Nanobody design against a Flavobacteriaceae catechol 2,3-dioxygenase-like lactoylglutathione lyase family enzyme

Target sequence: MPIQFKRATLLVADLKKSLSIYSDILGFSVNYIKKSEDDSYSYPVFNLPKNAQVTFCALDSPSQKRTFALTEVKEYKLPEPKGPRMAVLVLQVDDLKKMISNIASLGLETLDFLKDTTDGESYLEQAFIDFDGHLILLYEILKE

Starting nanobody, numbered sequentially along the chain: EVQLVESGGGLVQAGGSLRLSCVASGIILDDSILAWYRQPPGNERDWVATIYLSKLNYADSVKGRFTVSRDNAKNTLYLQMNSLEPEDTATYYCWDLFDKIWGQGTLVTVSS

Predicted starting complex, target first:
Amino acid sequence: MPIQFKRATLLVADLKKSLSIYSDILGFSVNYIKKSEDDSYSYPVFNLPKNAQVTFCALDSPSQKRTFALTEVKEYKLPEPKGPRMAVLVLQVDDLKKMISNIASLGLETLDFLKDTTDGESYLEQAFIDFDGHLILLYEILKE
Amino acid sequence: EVQLVESGGGLVQAGGSLRLSCVASGIILDDSILAWYRQPPGNERDWVATIYLSKLNYADSVKGRFTVSRDNAKNTLYLQMNSLEPEDTATYYCWDLFDKIWGQGTLVTVSS
Repeated sequence: MPIQFKRATLLVADLKKSLSIYSDILGFSVNYIKKSEDDSYSYPVFNLPKNAQVTFCALDSPSQKRTFALTEVKEYKLPEPKGPRMAVLVLQVDDLKKMISNIASLGLETLDFLKDTTDGESYLEQAFIDFDGHLILLYEILKE
Repeated sequence: EVQLVESGGGLVQAGGSLRLSCVASGIILDDSILAWYRQPPGNERDWVATIYLSKLNYADSVKGRFTVSRDNAKNTLYLQMNSLEPEDTATYYCWDLFDKIWGQGTLVTVSS
């Protein structure tokens, strides 16, 4: 059986704040929210201490069930990233400029806008940093 | 209970300046996301500016002319509006994103 991408998971400090981005603006839908058990595999996977309180939120995109997730971590302060950003989540969207304006209205950092062409197809690209320091790159494929 | 009260609106000539204030009470959160929105007559509310921690974000239409700031000792959010244009005429609202609370609004009218 070939490899299949199942989902990405981001650790977040405040699920409600993160859902204002990923659900309210970007259009992911909450599939379910579940507080993790004390023996959850999330603790060794994310190298979290036992006193951390972990809640899992599975998200659907419009076309794919449970393809994204947010793991809320309470009672443990998540580190603020420093140095080079080590990962990016890349999402295709419609109307990039409107999406970025809505992101900026949440007080989040946005990076410089880029227009580029690859293999005869034009793209608009712009990244933002979410409340927890995760790098998200949005792009829009232009007609023509 | 969280309450936001805007003030400082009024009639001003094009090219003029005005400073709006939003006094907040009942805010319990350590880090609030506070924003200014405006509703031009007969239109929907538009985002103007947001302050979150040390980050200041502005809508393109007001960049370079408007400045958002906060005085934590007075629990007050400000919007300094310079080089006002007739298109800036609107009711200006203060918004607390996390608590989802609006103020009552303050009317700014910019005459030509």

All structures and shifts in binding below were computed, not measured.

1. With Ile33Val+Lys55Ile, the nanobody's engagement with the target was predicted to be severely impaired. In the starting design, the first incumbent, Ile33 of CDR1 lay against target Leu106 and Phe131, while Lys55 of CDR2 grazed target Gly107 and Glu109. The mutant lost a methyl group and a positive charge, but it could not be placed reliably, so its contacts offered no explanation.

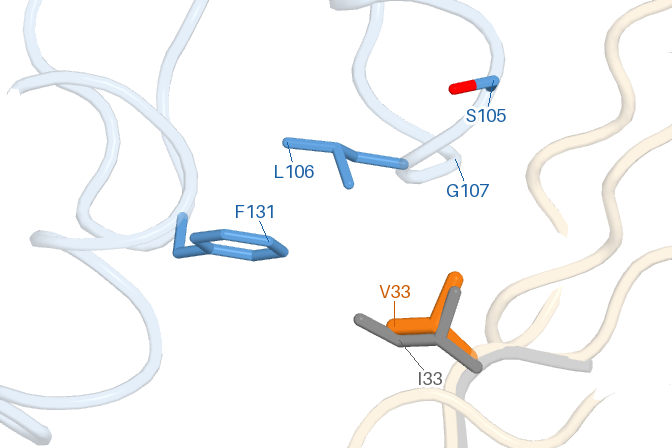
Ile33Val overlaid on the earlier pose near target Leu106 and Phe131, with the old side chain gray, the new one orange and target residues blue. Here and below, any dashes link polar atoms that lie close in one sampled model; only those that persist from model to model count as bonds in the text.

2. The sequence containing Lys55Ile+Leu56Thr bound the target much more loosely in the prediction. Both positions are in CDR2, where Lys55 had only skimmed target Gly107 and Glu109 and Leu56 had made no consistent contact. No dependable complex emerged, and such sparse starting contacts did not account for the drop.

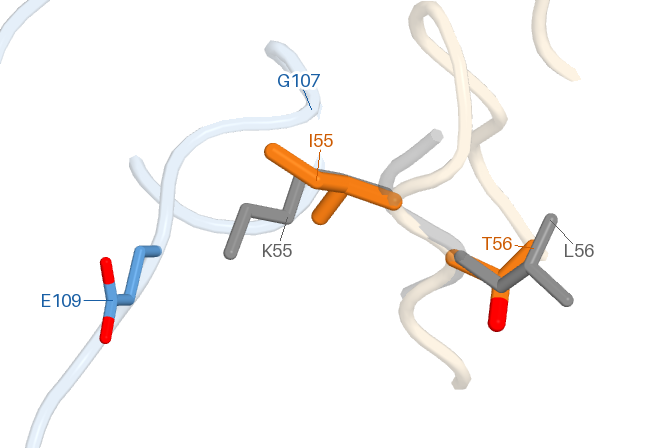
Lys55Ile+Leu56Thr overlaid on the earlier pose beside target Gly107 and Glu109.

3. With Thr50Gly+Leu97Val, the nanobody's predicted binding fell far below the incumbent's. Thr50 of CDR2 had hydrogen-bonded to the backbone of target Ser105 and rested against Ser105 and Gly107, while Leu97 of CDR3 met target Leu106. The mutant's position was uncertain. Glycine has no side chain to supply that bond, a plausible cost, though the two changes were not separated.

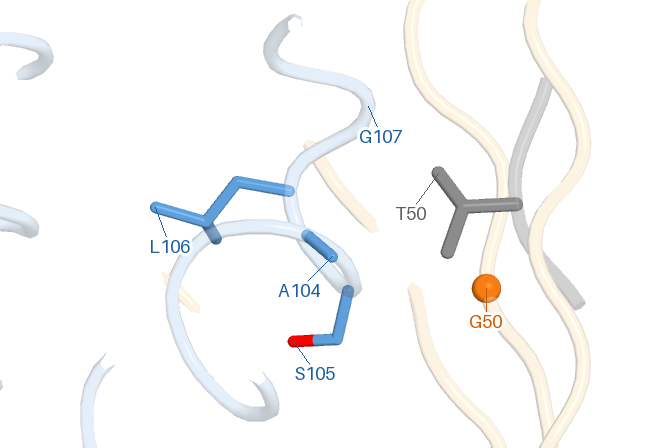
Thr50Gly beside target Ala104, Ser105, Leu106 and Gly107.

4. Tyr52Met+Lys55Glu was expected to weaken engagement greatly. The ring of Tyr52, in CDR2, had covered target Gly107 and Phe131, and Lys55 had sat near target Glu109. The model settled on no clear arrangement. Losing the ring may have hurt, as may bringing a negative charge close to Glu109.

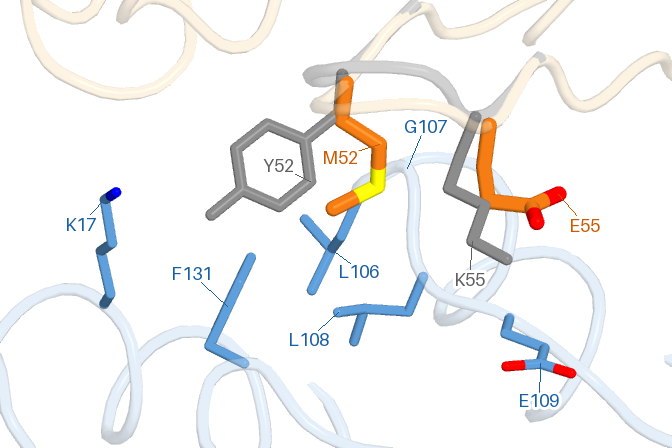
Tyr52Met+Lys55Glu overlaid on the earlier pose near target Gly107, Glu109 and Phe131.

5. The Thr50Ser+Tyr52Val sequence was computed to bind far more loosely, with no trustworthy placement. Serine kept a hydroxyl that might reach the backbone of target Ser105, but lacked threonine's methyl group. Valine was probably too short to replace the tyrosine against target Gly107 and Phe131. Either loss could have been responsible.

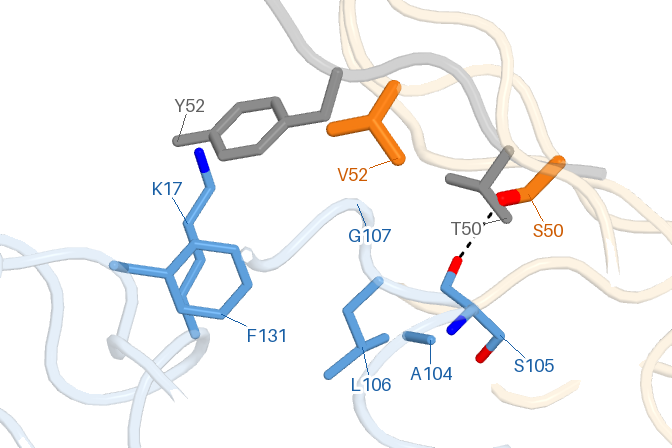
Thr50Ser+Tyr52Val near target Ser105, Gly107 and Phe131.

6. With Tyr52Arg+Lys55Ile, the nanobody ranked above the incumbent as a predicted binder and replaced it. Arg52 kept the contacts with target Gly107 and Phe131 and added a hydrogen bond to the Gly107 backbone. Arginine suits such a site because its long stem can lie along a surface while its tip donates to an exposed carbonyl. Ile55 settled against target Glu109, and the nanobody's Ile33 lost touch with target Leu106. Lys55Ile had also appeared in mutants 1 and 2, which hinted that Arg52 mattered here without isolating it.

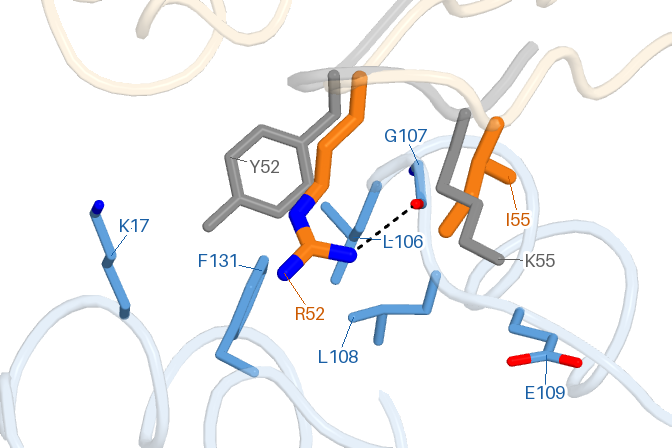
Tyr52Arg+Lys55Ile with target Gly107, Glu109 and Phe131.

7. Adding Ile55Glu+Asn57Leu sharply impaired modelled engagement and left the binding mode unresolved. Asn57 of CDR2 had hydrogen-bonded to the backbone of target Ala104 and Leu108, which a leucine side chain cannot do. Glu55 also put an acid where isoleucine had met target Glu109. Lost bonds and charge repulsion were both plausible causes.

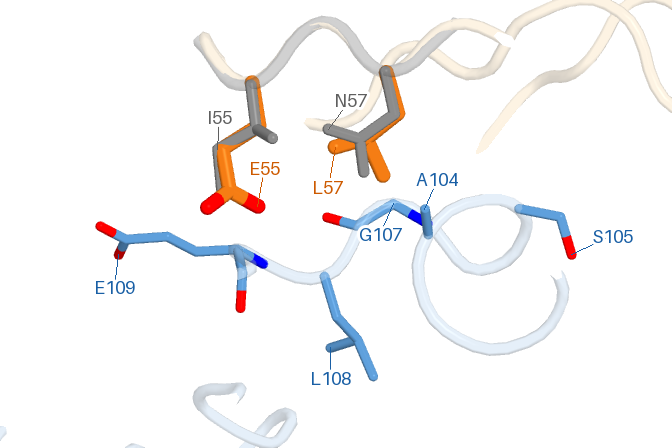
Ile55Glu+Asn57Leu overlaid on the earlier pose near target Ala104, Leu108 and Glu109.

8. The sequence carrying Arg52Trp+Ile55Phe had a much looser predicted hold on the target. Bulky rings replaced the arginine bonded to target Gly107 and the isoleucine against target Glu109. They may have fitted this target loop poorly, but no credible complex was available to show it.

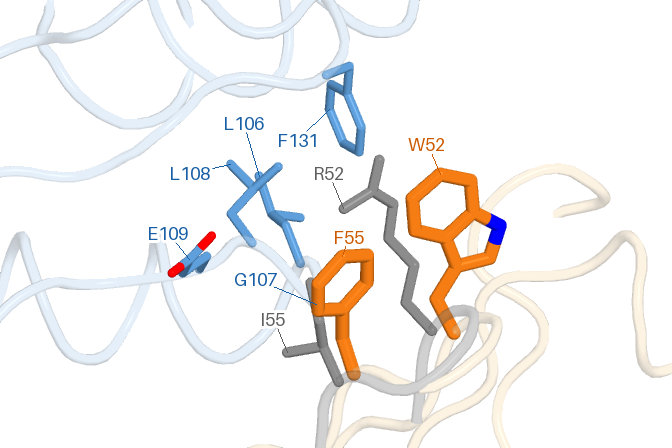
Arg52Trp+Ile55Phe overlaid on the earlier pose near target Gly107, Glu109 and Phe131.

9. With Ile33Thr+Arg52Ala, the nanobody likely stood far below the incumbent as a binder, and its docking was indeterminate. Both original side chains had touched target Phe131. Threonine was smaller and more polar than isoleucine, and alanine could neither reach as far as arginine nor donate its bond to target Gly107. Together they probably left this patch poorly covered.

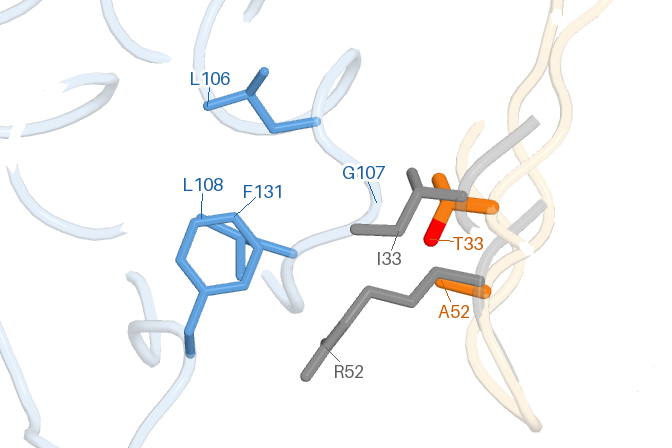
Ile33Thr+Arg52Ala near target Leu106, Gly107 and Phe131.

10. Ile55Gly+Phe98Arg was predicted to impair engagement heavily, with no reliable placement. Glycine removed the side chain that had met target Glu109. In CDR3, Phe98 had leaned on target Lys17, so arginine there may have traded a nonpolar contact for repulsion between positive charges.

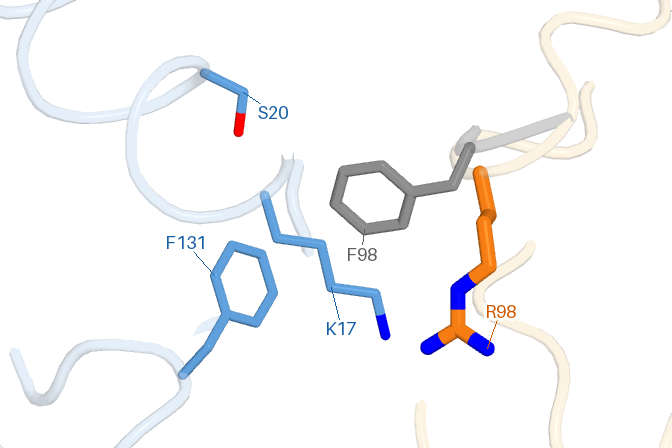
Phe98Arg overlaid on the earlier pose near target Lys17, Ser20 and Phe131.

11. The sequence containing Ile33Val+Ser54Asp was predicted to bind more tightly and became the incumbent. Ile33 had pressed on target Phe131, whereas Val33 only brushed target Leu106 and Gly107. Position 54 in CDR2 had no lasting target contact as either residue, but the nanobody's Ile55 gained one with target Leu108. The loop may have settled differently, although the contacts did not clearly explain the gain. Ile33Val, part of a large loss in mutant 1, was evidently acceptable in this setting.

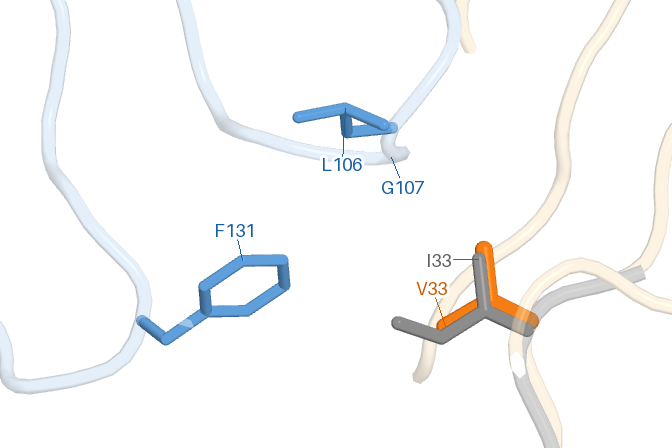
Ile33Val beside target Leu106, Gly107 and Phe131.

12. With Val33Ser+Arg52Glu, predicted binding dropped far beneath the incumbent's, and no convincing complex formed. Serine replaced a light nonpolar touch near target Leu106 with a polar group. Glutamate's carboxylate could not donate the hydrogen bond that Arg52 had made to the backbone of target Gly107, which may have been the larger loss.

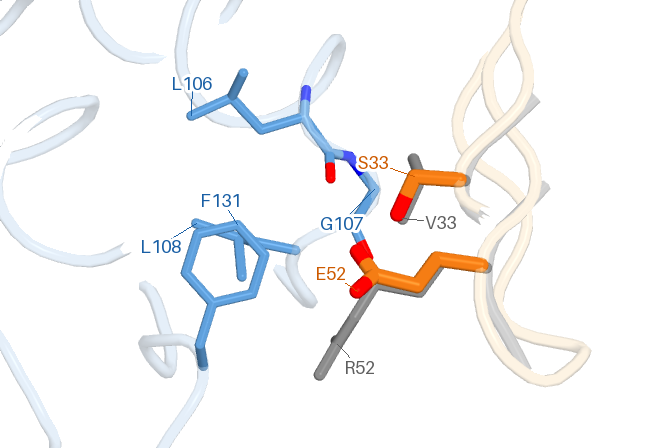
Val33Ser+Arg52Glu overlaid on the earlier pose near target Leu106, Gly107 and Phe131.

13. Taking on Arg52Phe+Lys100Arg was expected to damage engagement badly, and the mutant's orientation was unclear. Lys100 of CDR3 had made no regular target contact, and arginine preserved its charge. Suspicion therefore fell on Phe52, which might rest against target Phe131 but had no donor for target Gly107.

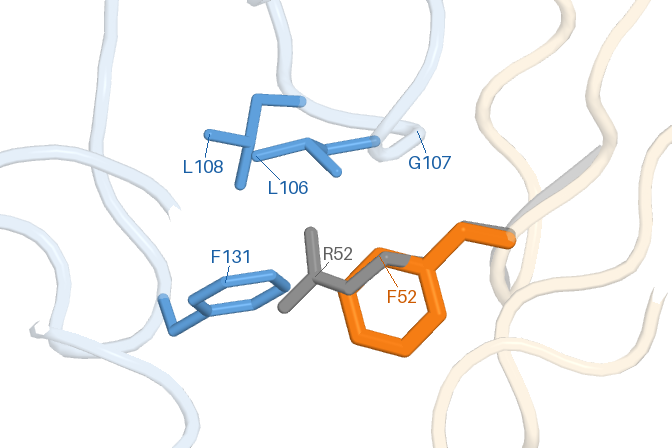
Arg52Phe near target Gly107, Leu108 and Phe131.

14. The Arg52Tyr+Ile55Phe sequence was modelled as binding far more loosely, without a well-defined position on the target. Restoring the original tyrosine removed the arginine bonded to target Gly107, while phenylalanine put a broad ring where Ile55 had fitted against target Leu108 and Glu109. Their separate effects remained unknown.

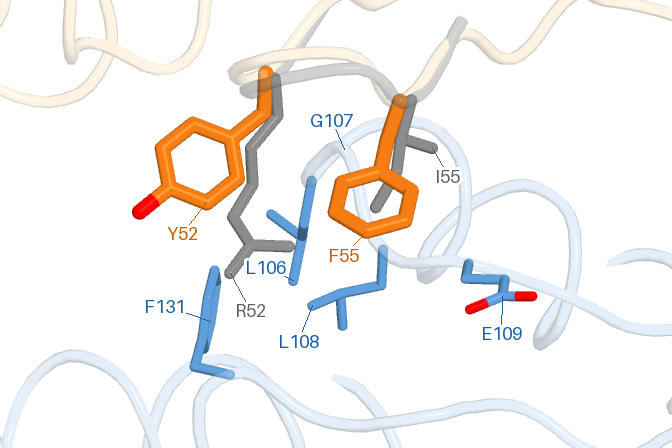
Arg52Tyr+Ile55Phe overlaid on the earlier pose near target Gly107, Leu108, Glu109 and Phe131.

15. With Ile55Arg+Phe98Leu, the nanobody ranked below the incumbent in predicted binding. Arg55 kept the contacts with target Leu108 and Glu109 and formed a salt bridge to Glu109. The nanobody's Val33 and Asn57 also gained contact with target Leu106 and Gly107, respectively. However, Phe98 had by now spanned target Lys17 and Phe131, and Leu98 reached only Lys17. Losing that aromatic contact may have outweighed the salt bridge, since exposed ion pairs often contribute little in water.

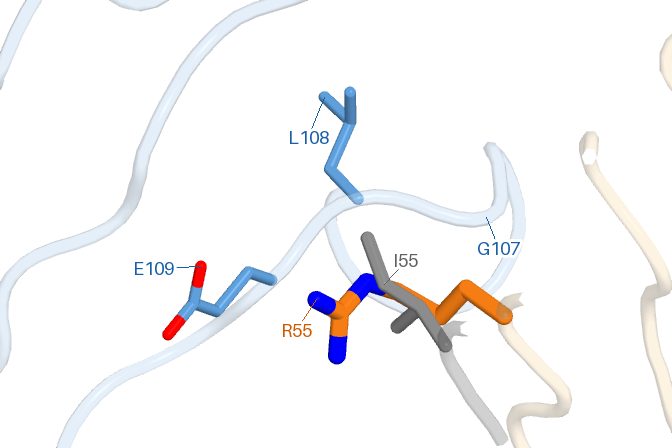
Ile55Arg beside target Gly107, Leu108 and Glu109.

16. Leu53Gly+Leu97Val enhanced predicted engagement, and this mutant became the incumbent. Position 53 in CDR2 had no persistent target contact before or after. Leu97 had sat against target Leu106, whereas Val97 merely grazed Ser105 and Leu106, and the nanobody's Ile55 lost its contact with target Leu108. These thinner contacts did not explain the improvement, though glycine may have eased the CDR2 turn. That valine was tolerated here made Thr50Gly the likelier problem in mutant 3.

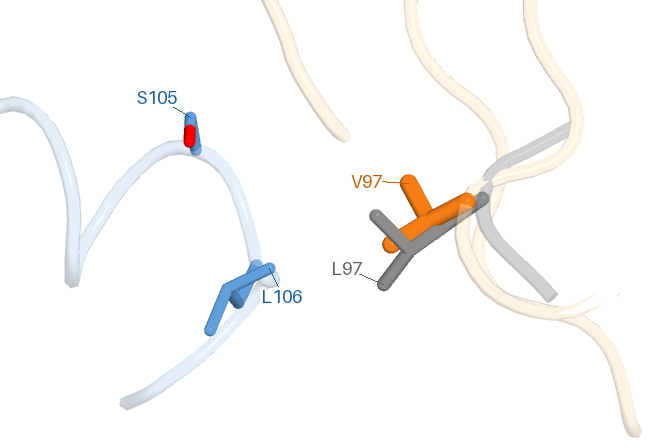
Leu97Val beside target Ser105 and Leu106.

17. The sequence containing Arg52Trp+Ile55Lys bound far more loosely according to the model. Trp52 touched target Gly107, Phe131 and also Leu108, but lacked arginine's hydrogen bond to Gly107. Lys55 lay against target Glu109 without forming a salt bridge. The broader contact apparently did not make up for the missing bond, though Lys55 may have shared in the loss.

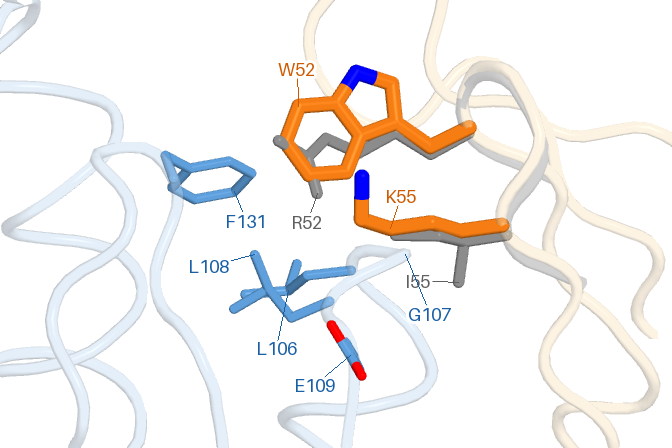
Arg52Trp+Ile55Lys with target Gly107, Leu108, Glu109 and Phe131.

18. With Ile55Val+Asn57Ile, the nanobody likely ranked far below the incumbent as a binder. The shorter Val55 no longer met target Glu109 and only skimmed Gly107. Ile57 rested on target Gly107 and Leu108 but gave up asparagine's hydrogen bonds to the Ala104 and Leu108 backbone. As in mutant 7, a nonpolar side chain seemed a poor substitute for the amide, although position 55 changed both times.

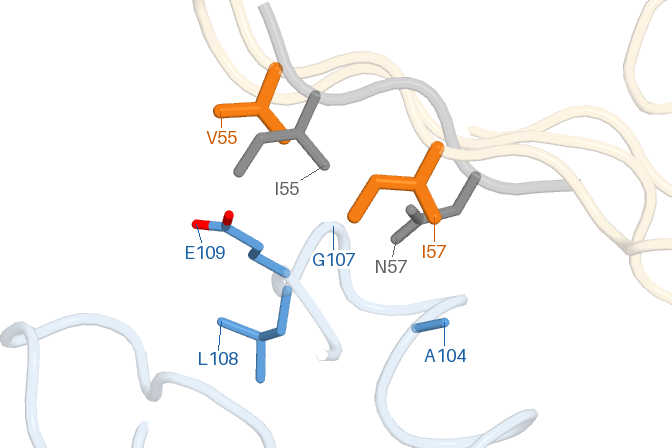
Ile55Val+Asn57Ile with target Ala104, Gly107, Leu108 and Glu109.

The best design overall was mutant 16, which carried Ile33Val+Tyr52Arg+Leu53Gly+Ser54Asp+Lys55Ile+Leu97Val. It was predicted to bind far better than the starting nanobody, with a confidently modelled interface.

Final sequence: EVQLVESGGGLVQAGGSLRLSCVASGIILDDSVLAWYRQPPGNERDWVATIRGDILNYADSVKGRFTVSRDNAKNTLYLQMNSLEPEDTATYYCWDVFDKIWGQGTLVTVSS

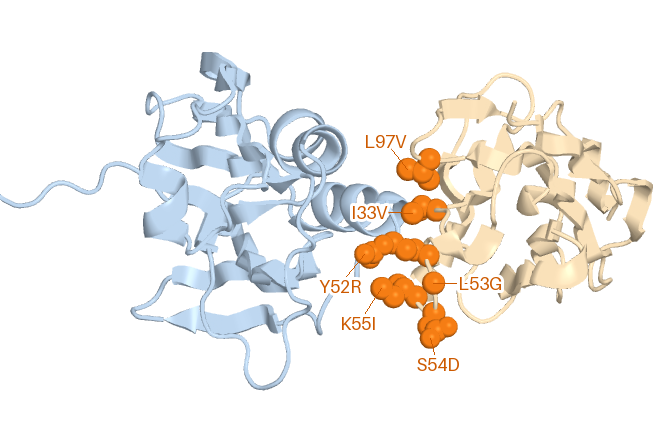
The final complex, with the target pale blue, the nanobody pale orange and side chains that differ from the start shown as orange spheres.

The predictions favored a binder that hydrogen-bonds to the target's backbone where a helix ends and a loop begins, from Ala104 to Leu108. CDR2 did this with Thr50 to target Ser105, Arg52 to target Gly107, and Asn57 to target Ala104 and Leu108. Nonpolar contacts surrounded these bonds: framework Trp47 against target Ala104 and Ser105, Ile55 against target Glu109, and the ring of Phe98 across target Lys17 and Phe131. Valine sufficed at nanobody positions 33 and 97, while Gly53 and Asp54 were carried along without steady contacts.

The predictions disfavored shrinking Thr50, making position 57 nonpolar, or replacing Arg52, even with a large ring. They also went against polar residues at 33, loss of the ring at 98, and charged, aromatic or smaller replacements for Ile55. Every mutant combined two changes, so these preferences are inferences, best supported at position 52.